Student: The target is a DUF488 domain-containing protein: MKRVETAKIHDLRSGDVDYPGTEILVDRLWPRGVKKDSVNLLAHLPKVSPSPELRKWFGHDPDKFEEFSQRYCQELDQQLAELNETQGSHHPSASANTHAGTGVTDVPTDDLGQLSILIDTVRTSDTPVVLVYAAKDRAHNHANVLAGWLNEHFS

The starting minibinder is: VIEEIAIAFLREMRAILAYLIGADGKMSAEDKKKYKLKYRMYAKHYGRKLRRAIRRERRKRRQ

Co-folded model of the target and the binder:
Amino acid sequence: MKRVETAKIHDLRSGDVDYPGTEILVDRLWPRGVKKDSVNLLAHLPKVSPSPELRKWFGHDPDKFEEFSQRYCQELDQQLAELNETQGSHHPSASANTHAGTGVTDVPTDDLGQLSILIDTVRTSDTPVVLVYAAKDRAHNHANVLAGWLNEHFS
Amino acid sequence: VIEEIAIAFLREMRAILAYLIGADGKMSAEDKKKYKLKYRMYAKHYGRKLRRAIRRERRKRRQ
Repeated sequence: MKRVETAKIHDLRSGDVDYPGTEILVDRLWPRGVKKDSVNLLAHLPKVSPSPELRKWFGHDPDKFEEFSQRYCQELDQQLAELNETQGSHHPSASANTHAGTGVTDVPTDDLGQLSILIDTVRTSDTPVVLVYAAKDRAHNHANVLAGWLNEHFS
Repeated sequence: VIEEIAIAFLREMRAILAYLIGADGKMSAEDKKKYKLKYRMYAKHYGRKLRRAIRRERRKRRQ
């Protein structure tokens, strides 16, 4: 089965290095100071990231990371349950809403649609799926939690 | 690097097309639209990877 990996966006910002892989940015906002043409991403899926309330509560505090991980996985579990209940049928009224300039017009703007794309990518890609993040802490970040969740459920 | 990206590109596109061909007549219009979107996203993504890798190689050769 395919593994889901993580990478810090700074490590991908290079005109000199291109690797095989399916890179997806999973931050809520486009990282400041990163030009869109400085990285190559399949997509930016901000709605798969933790809720704003959970993110504010976490505040990147390593002491809160275990509880943050549990609560974020609960959000993901709920979204997955809703997605399974609708059988992937989501309302297309929300247009593509990405800041990366990749797939802008076609990517759903709602959380269920974006999670569906992410799950489908993990199930079917022949190369590793790489969740890209900007957080400074390489261990205690949402991308690692999401990668673990995907690997547990879909790898 | 260029060859590795090209191989990955071909494998990904082949997998998407094989699925579309194998599910012909059994796929809802919504599912068909989803896989066509995936095809476009992957073609754009891997095409850019390959172009960037070729450009990097040309810069190295000018030295």

Tutor: All structures and binding outcomes here are computed predictions, not measurements.

Student: Would L to F at binder position 20 make binding weaker or stronger than in the starting design, our first reference?

Tutor: Probably neither; the predictions are roughly equal, so the reference stays. Neither side chain at this helix 1 position keeps steady contact with the target.

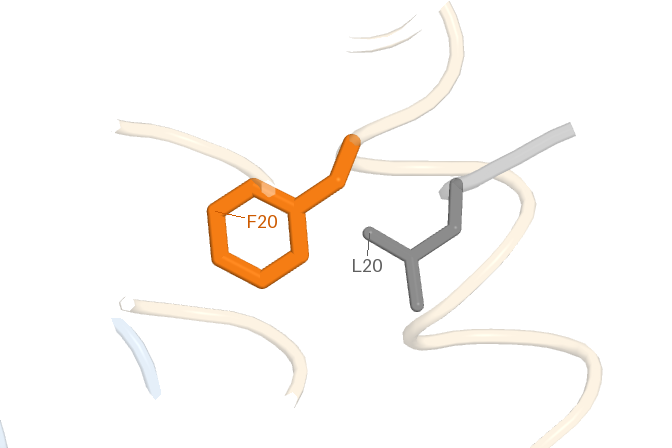
L to F at position 20, old binder overlaid on the new pose, with the old side chain gray, the new orange, and no target residue (blue elsewhere) near enough to draw. The close-ups each come from a single predicted structure, whose polar contacts are dashed; only those that persist from model to model count as bonds in the text.

Student: If I combine L to F at position 20, K to R at 34 and K to L at 38, does binding go down?

Tutor: No, predicted binding goes up, making this the reference. In helix 2, the salt bridge to target D120 passes from K38 to R34, leaving L38 just brushing that target helix. F20 also rests against D120. No single mutation can take the credit.

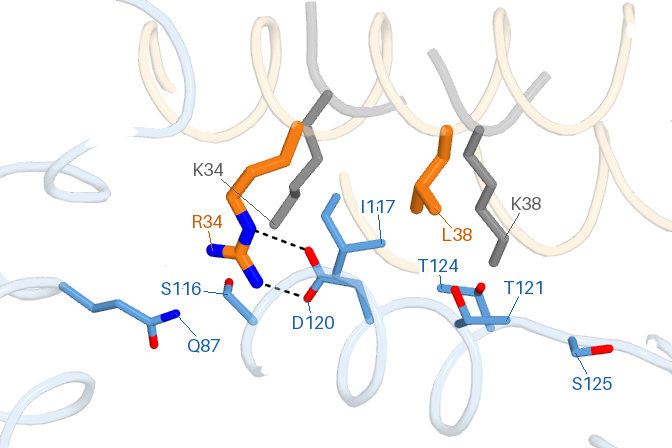
K to L at 38 and K to R at 34, with target I117, D120 and T124.

Student: Suppose the reference acquires R to K at position 11 and M to R at 41. Which way would binding move?

Tutor: Sharply downward, most likely, with no reliable pose predicted. R11 in helix 1 lies against target D126, and M41 in helix 2 against target L42 and I117. A charge beside those hydrophobic residues may be costly, though this round doesn't separate the mutations.

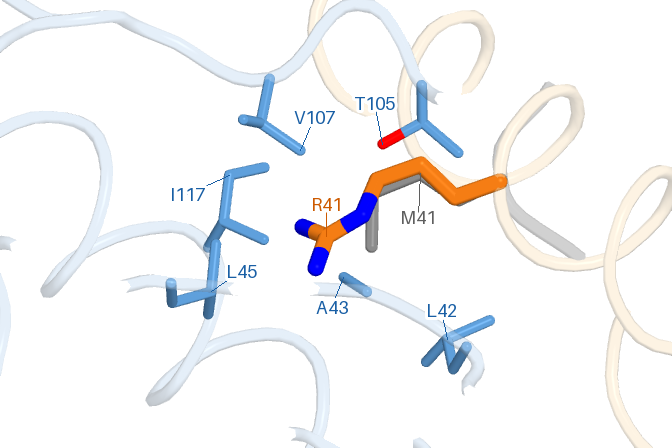
M to R at position 41, overlaid on the earlier pose, with target L42, V107 and I117.

Student: Judge H to Y at position 45: does binding drop?

Tutor: No, it is predicted to climb, and Y45 joins the reference. Histidine here in helix 2 already contacts the target's N40 to L42 loop. Tyrosine stays against it while reaching target T22 and hydrogen bonding to E23 and the G21 backbone. Its longer, hydroxyl-tipped side chain seems to bridge loop and strand.

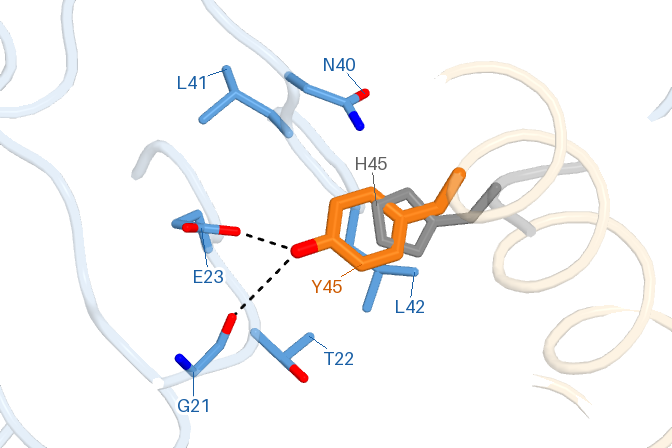
H to Y at position 45, with target G21 to E23 and N40 to L42.

Student: Would F to R at position 20 be preferred over the reference?

Tutor: No, the reference is predicted to bind far better. The variant has no dependable pose. F20 only grazes target D120, so the contacts don't explain so large a loss.

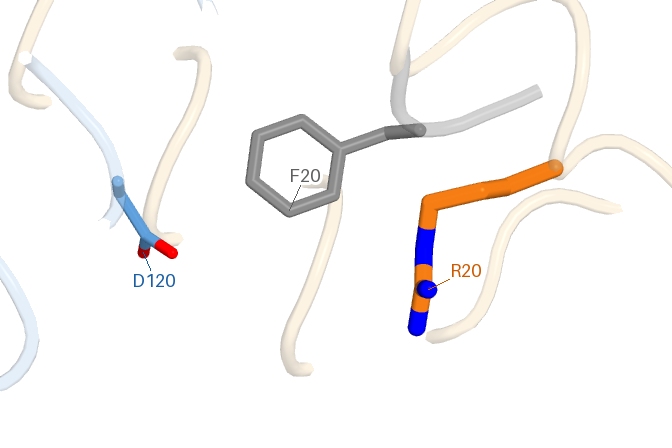
F to R at position 20, overlaid on the earlier pose, with target D120.

Student: Tell me what E to I at position 12 does to affinity.

Tutor: It lowers predicted affinity greatly, leaving the pose uncertain. E12 in helix 1 hydrogen bonds to target S125, T127 and the D126 backbone. Isoleucine's side chain cannot, which probably leaves those polar groups unsatisfied.

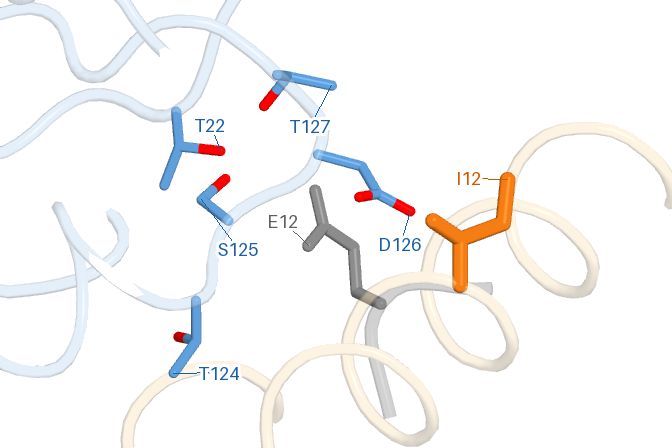
E to I at position 12, overlaid on the earlier pose, with target S125, D126 and T127.

Student: Would E to Q at position 12 bind weaker or stronger than the reference?

Tutor: Stronger, by prediction, and it is carried forward. Glutamine trades the bonds to target S125 and T127 for one to the T124 backbone, keeping the bond to D126's backbone. Its amide can donate hydrogen bonds, and shedding a negative charge beside D126 may also help.

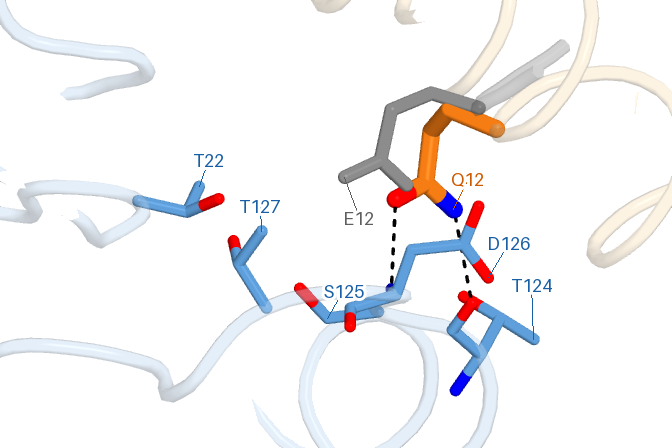
E to Q at position 12, with target T124 to T127.

Student: So if I introduce Y to Q at position 45, does binding go down?

Tutor: No, it is expected to hold steady, and Y45 stays. Glutamine loses target G21, T22 and E23 but still hydrogen bonds to N40 and lies against L41 and L42. Holding that loop may be enough.

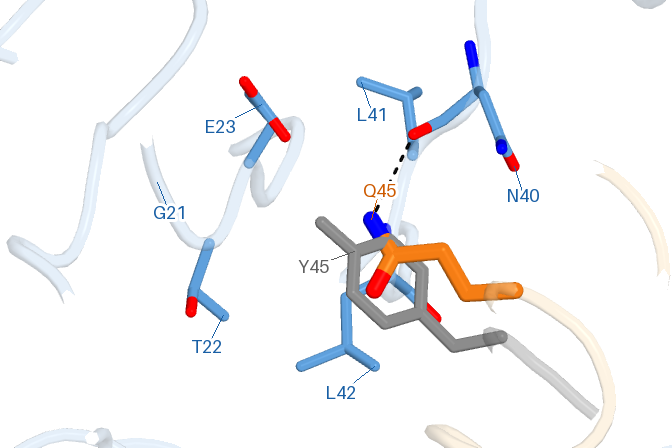
Y to Q at position 45, with target E23, N40 and L42.

Student: If the reference acquires R to L at position 56, where does binding move?

Tutor: Probably nowhere; the prediction stays flat, and R56 remains. Leucine gives up contact with target D16 and a salt bridge to D18, suggesting that this far end of helix 2 contributes little.

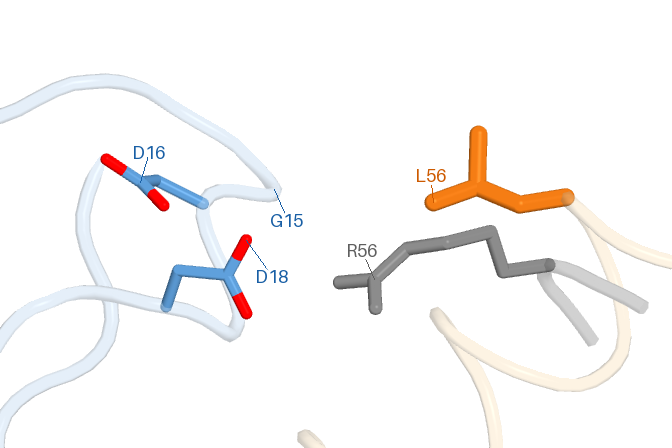
R to L at position 56, with target G15, D16 and D18.

Student: Judge K to S at position 49: does binding drop?

Tutor: Yes, modelled binding drops. K49 in helix 2 only skims target N40, whereas serine hydrogen bonds to it. Binder Y45 loses its T22 contact and hydrogen bonds to target E23 and N40. That may contribute, although Q45 gives up some of these without penalty.

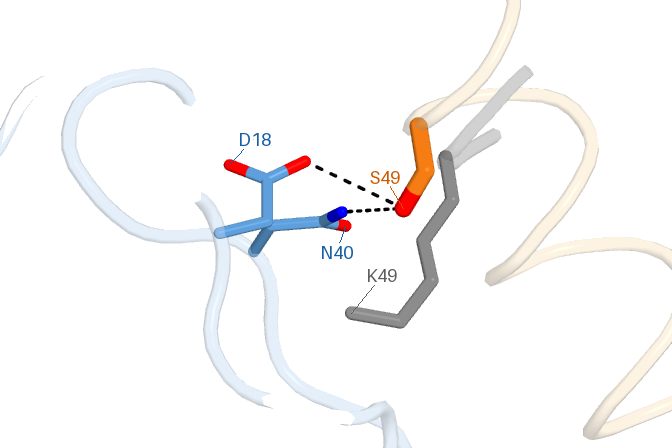
K to S at position 49, with target D18 and N40.

Student: Would R to N at position 34 with M to D at 41 be preferred for engaging the target?

Tutor: No, the reference is expected to bind far better. The salt bridge to target D120 disappears, D41 hardly reaches target L42 and loses I117, and the binder shifts. The missing bridge, a carboxylate facing hydrophobic residues, or both could be responsible.

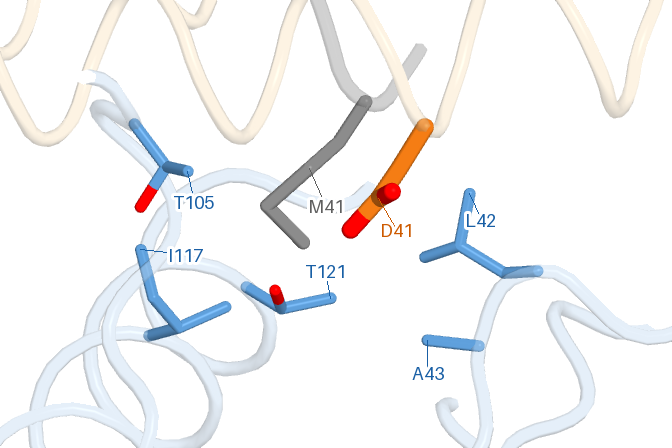
M to D at position 41, with target L42, A43 and I117.

Student: What does Y to L at position 45 do to affinity?

Tutor: It leaves predicted affinity about unchanged, so the reference stands. Leucine makes none of tyrosine's hydrogen bonds but still sits against target N40 and L42. Packing on this loop seems to matter more than any one bond.

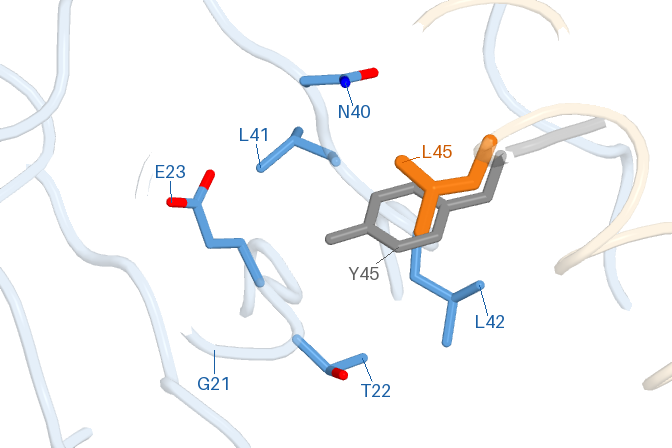
Y to L at position 45, with target E23, N40 and L42.

Student: Would L to T at position 37, M to L at 41 and Y to T at 42 together bind weaker or stronger?

Tutor: Probably neither; computed binding is roughly equal, and none is kept. In helix 2, T37 retains target I117 but loses P108, and T42 loses target T22. Binder L41 exchanges target I117 for A43, D106 and V107. Gains and losses may cancel.

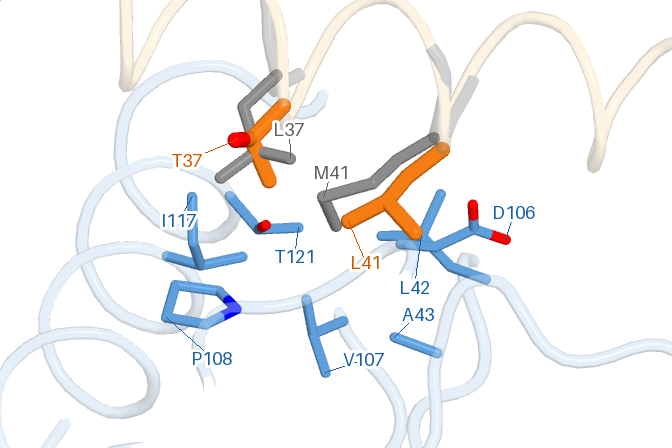
M to L at 41 and L to T at 37, with target L42, V107, P108 and I117.

Student: If I introduce only Y to T at position 42, does binding go down?

Tutor: No, the prediction holds steady, and Y42 stays. Its ring lies against target T22 and L42, while the smaller threonine merely grazes L42. Binder F20 and L38 gain contact with target D120, which may compensate.

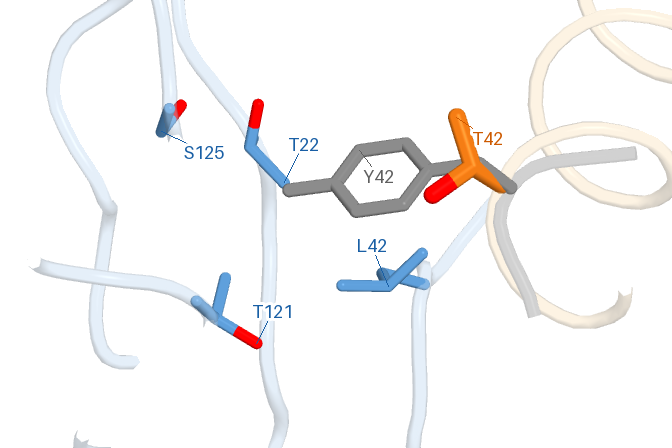
Y to T at position 42, with target T22 and L42.

Student: Suppose the reference acquires A to R at position 15 and M to L at 41. Which way would binding move?

Tutor: Upward, the prediction says, and both enter the reference. A15 in helix 1 scarcely reaches the target, whereas arginine forms a salt bridge with target D126 and hydrogen bonds to the T124 and S125 backbones. Binder L41 keeps target L42 and again swaps I117 for A43, D106 and V107. Either mutation could supply the gain.

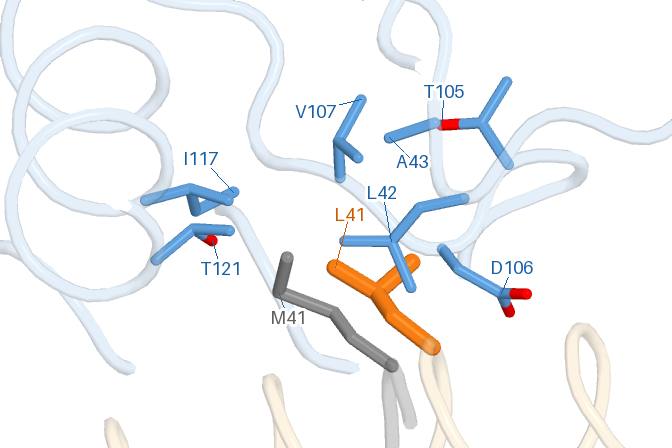
M to L at position 41, with target L42, A43, D106, V107 and I117.

Student: Judge R to L at position 34, R to A at 52 and R to H at 56: does binding drop?

Tutor: Yes, it is predicted to drop. L34 cannot form the salt bridge to target D120. Further along helix 2, A52 loses target N40 and the D37 backbone, and H56 loses a faint touch on D16. Since position 56 tolerates leucine, the other two mutations are likelier causes.

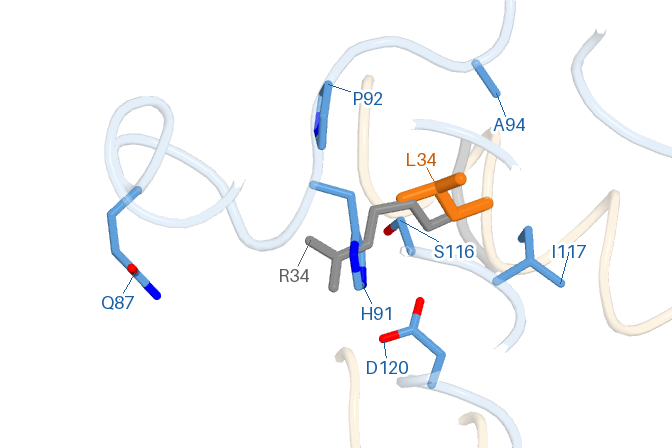
R to L at position 34, with target H91, A94, I117 and D120.

Student: Would R to W at both positions 15 and 48 be preferred over the reference?

Tutor: No, the reference binds far better in the predictions. W15 still hydrogen bonds to target D126 but loses the salt bridge and the T124 and S125 backbone bonds. In helix 2, W48 lies against target V39 and N40 without arginine's hydrogen bonds to N40 and the L41 backbone. The binder shifts, perhaps to accommodate the bulky rings.

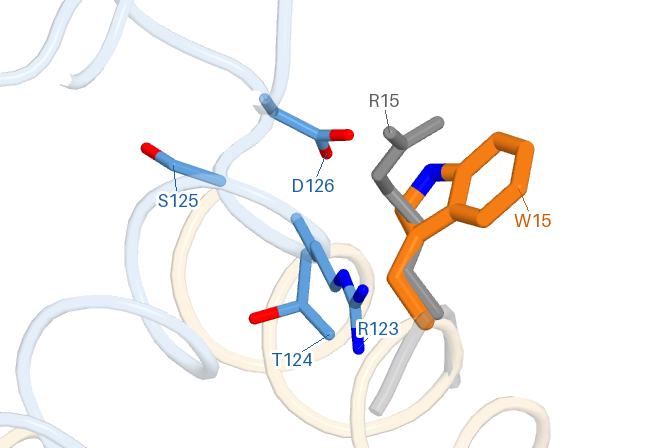
R to W at position 15, with target R123 to D126.

Student: Which design is best overall?

Tutor: The reference carrying Q12, R15, F20, R34, L38, L41 and Y45 is predicted to bind far better than the start, with a confidently modelled interface: VIEEIAIAFLRQMRRILAYFIGADGKMSAEDKKRYKLLYRLYAKYYGRKLRRAIRRERRKRRQ

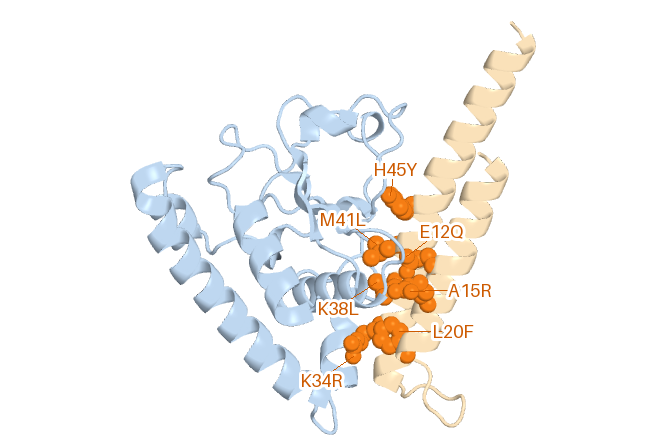
The final complex, target pale blue and binder pale orange, with side chains that differ from the start as orange spheres.

Student: What does this target want from a binder?

Tutor: On helix 1, the predictions favor hydrogen bond donors facing target T124 to D126: glutamine at 12 and probably arginine at 15. On helix 2, they favor a positive charge at 34 for target D120 and a hydrophobic residue at 41 for target L42, although the evidence for 15, 34 and 41 comes from combined mutations. At 45, against the target's N40 loop, tyrosine beats histidine, with glutamine and leucine doing about as well as tyrosine. K49 is worth keeping, as R48 and R52 may be, while 42 and 56 tolerate the single mutations tried.

The predictions argue against isoleucine at 12, arginine at 20 and serine at 49 and, less certainly, against either charge at 41 or tryptophans at 15 and 48.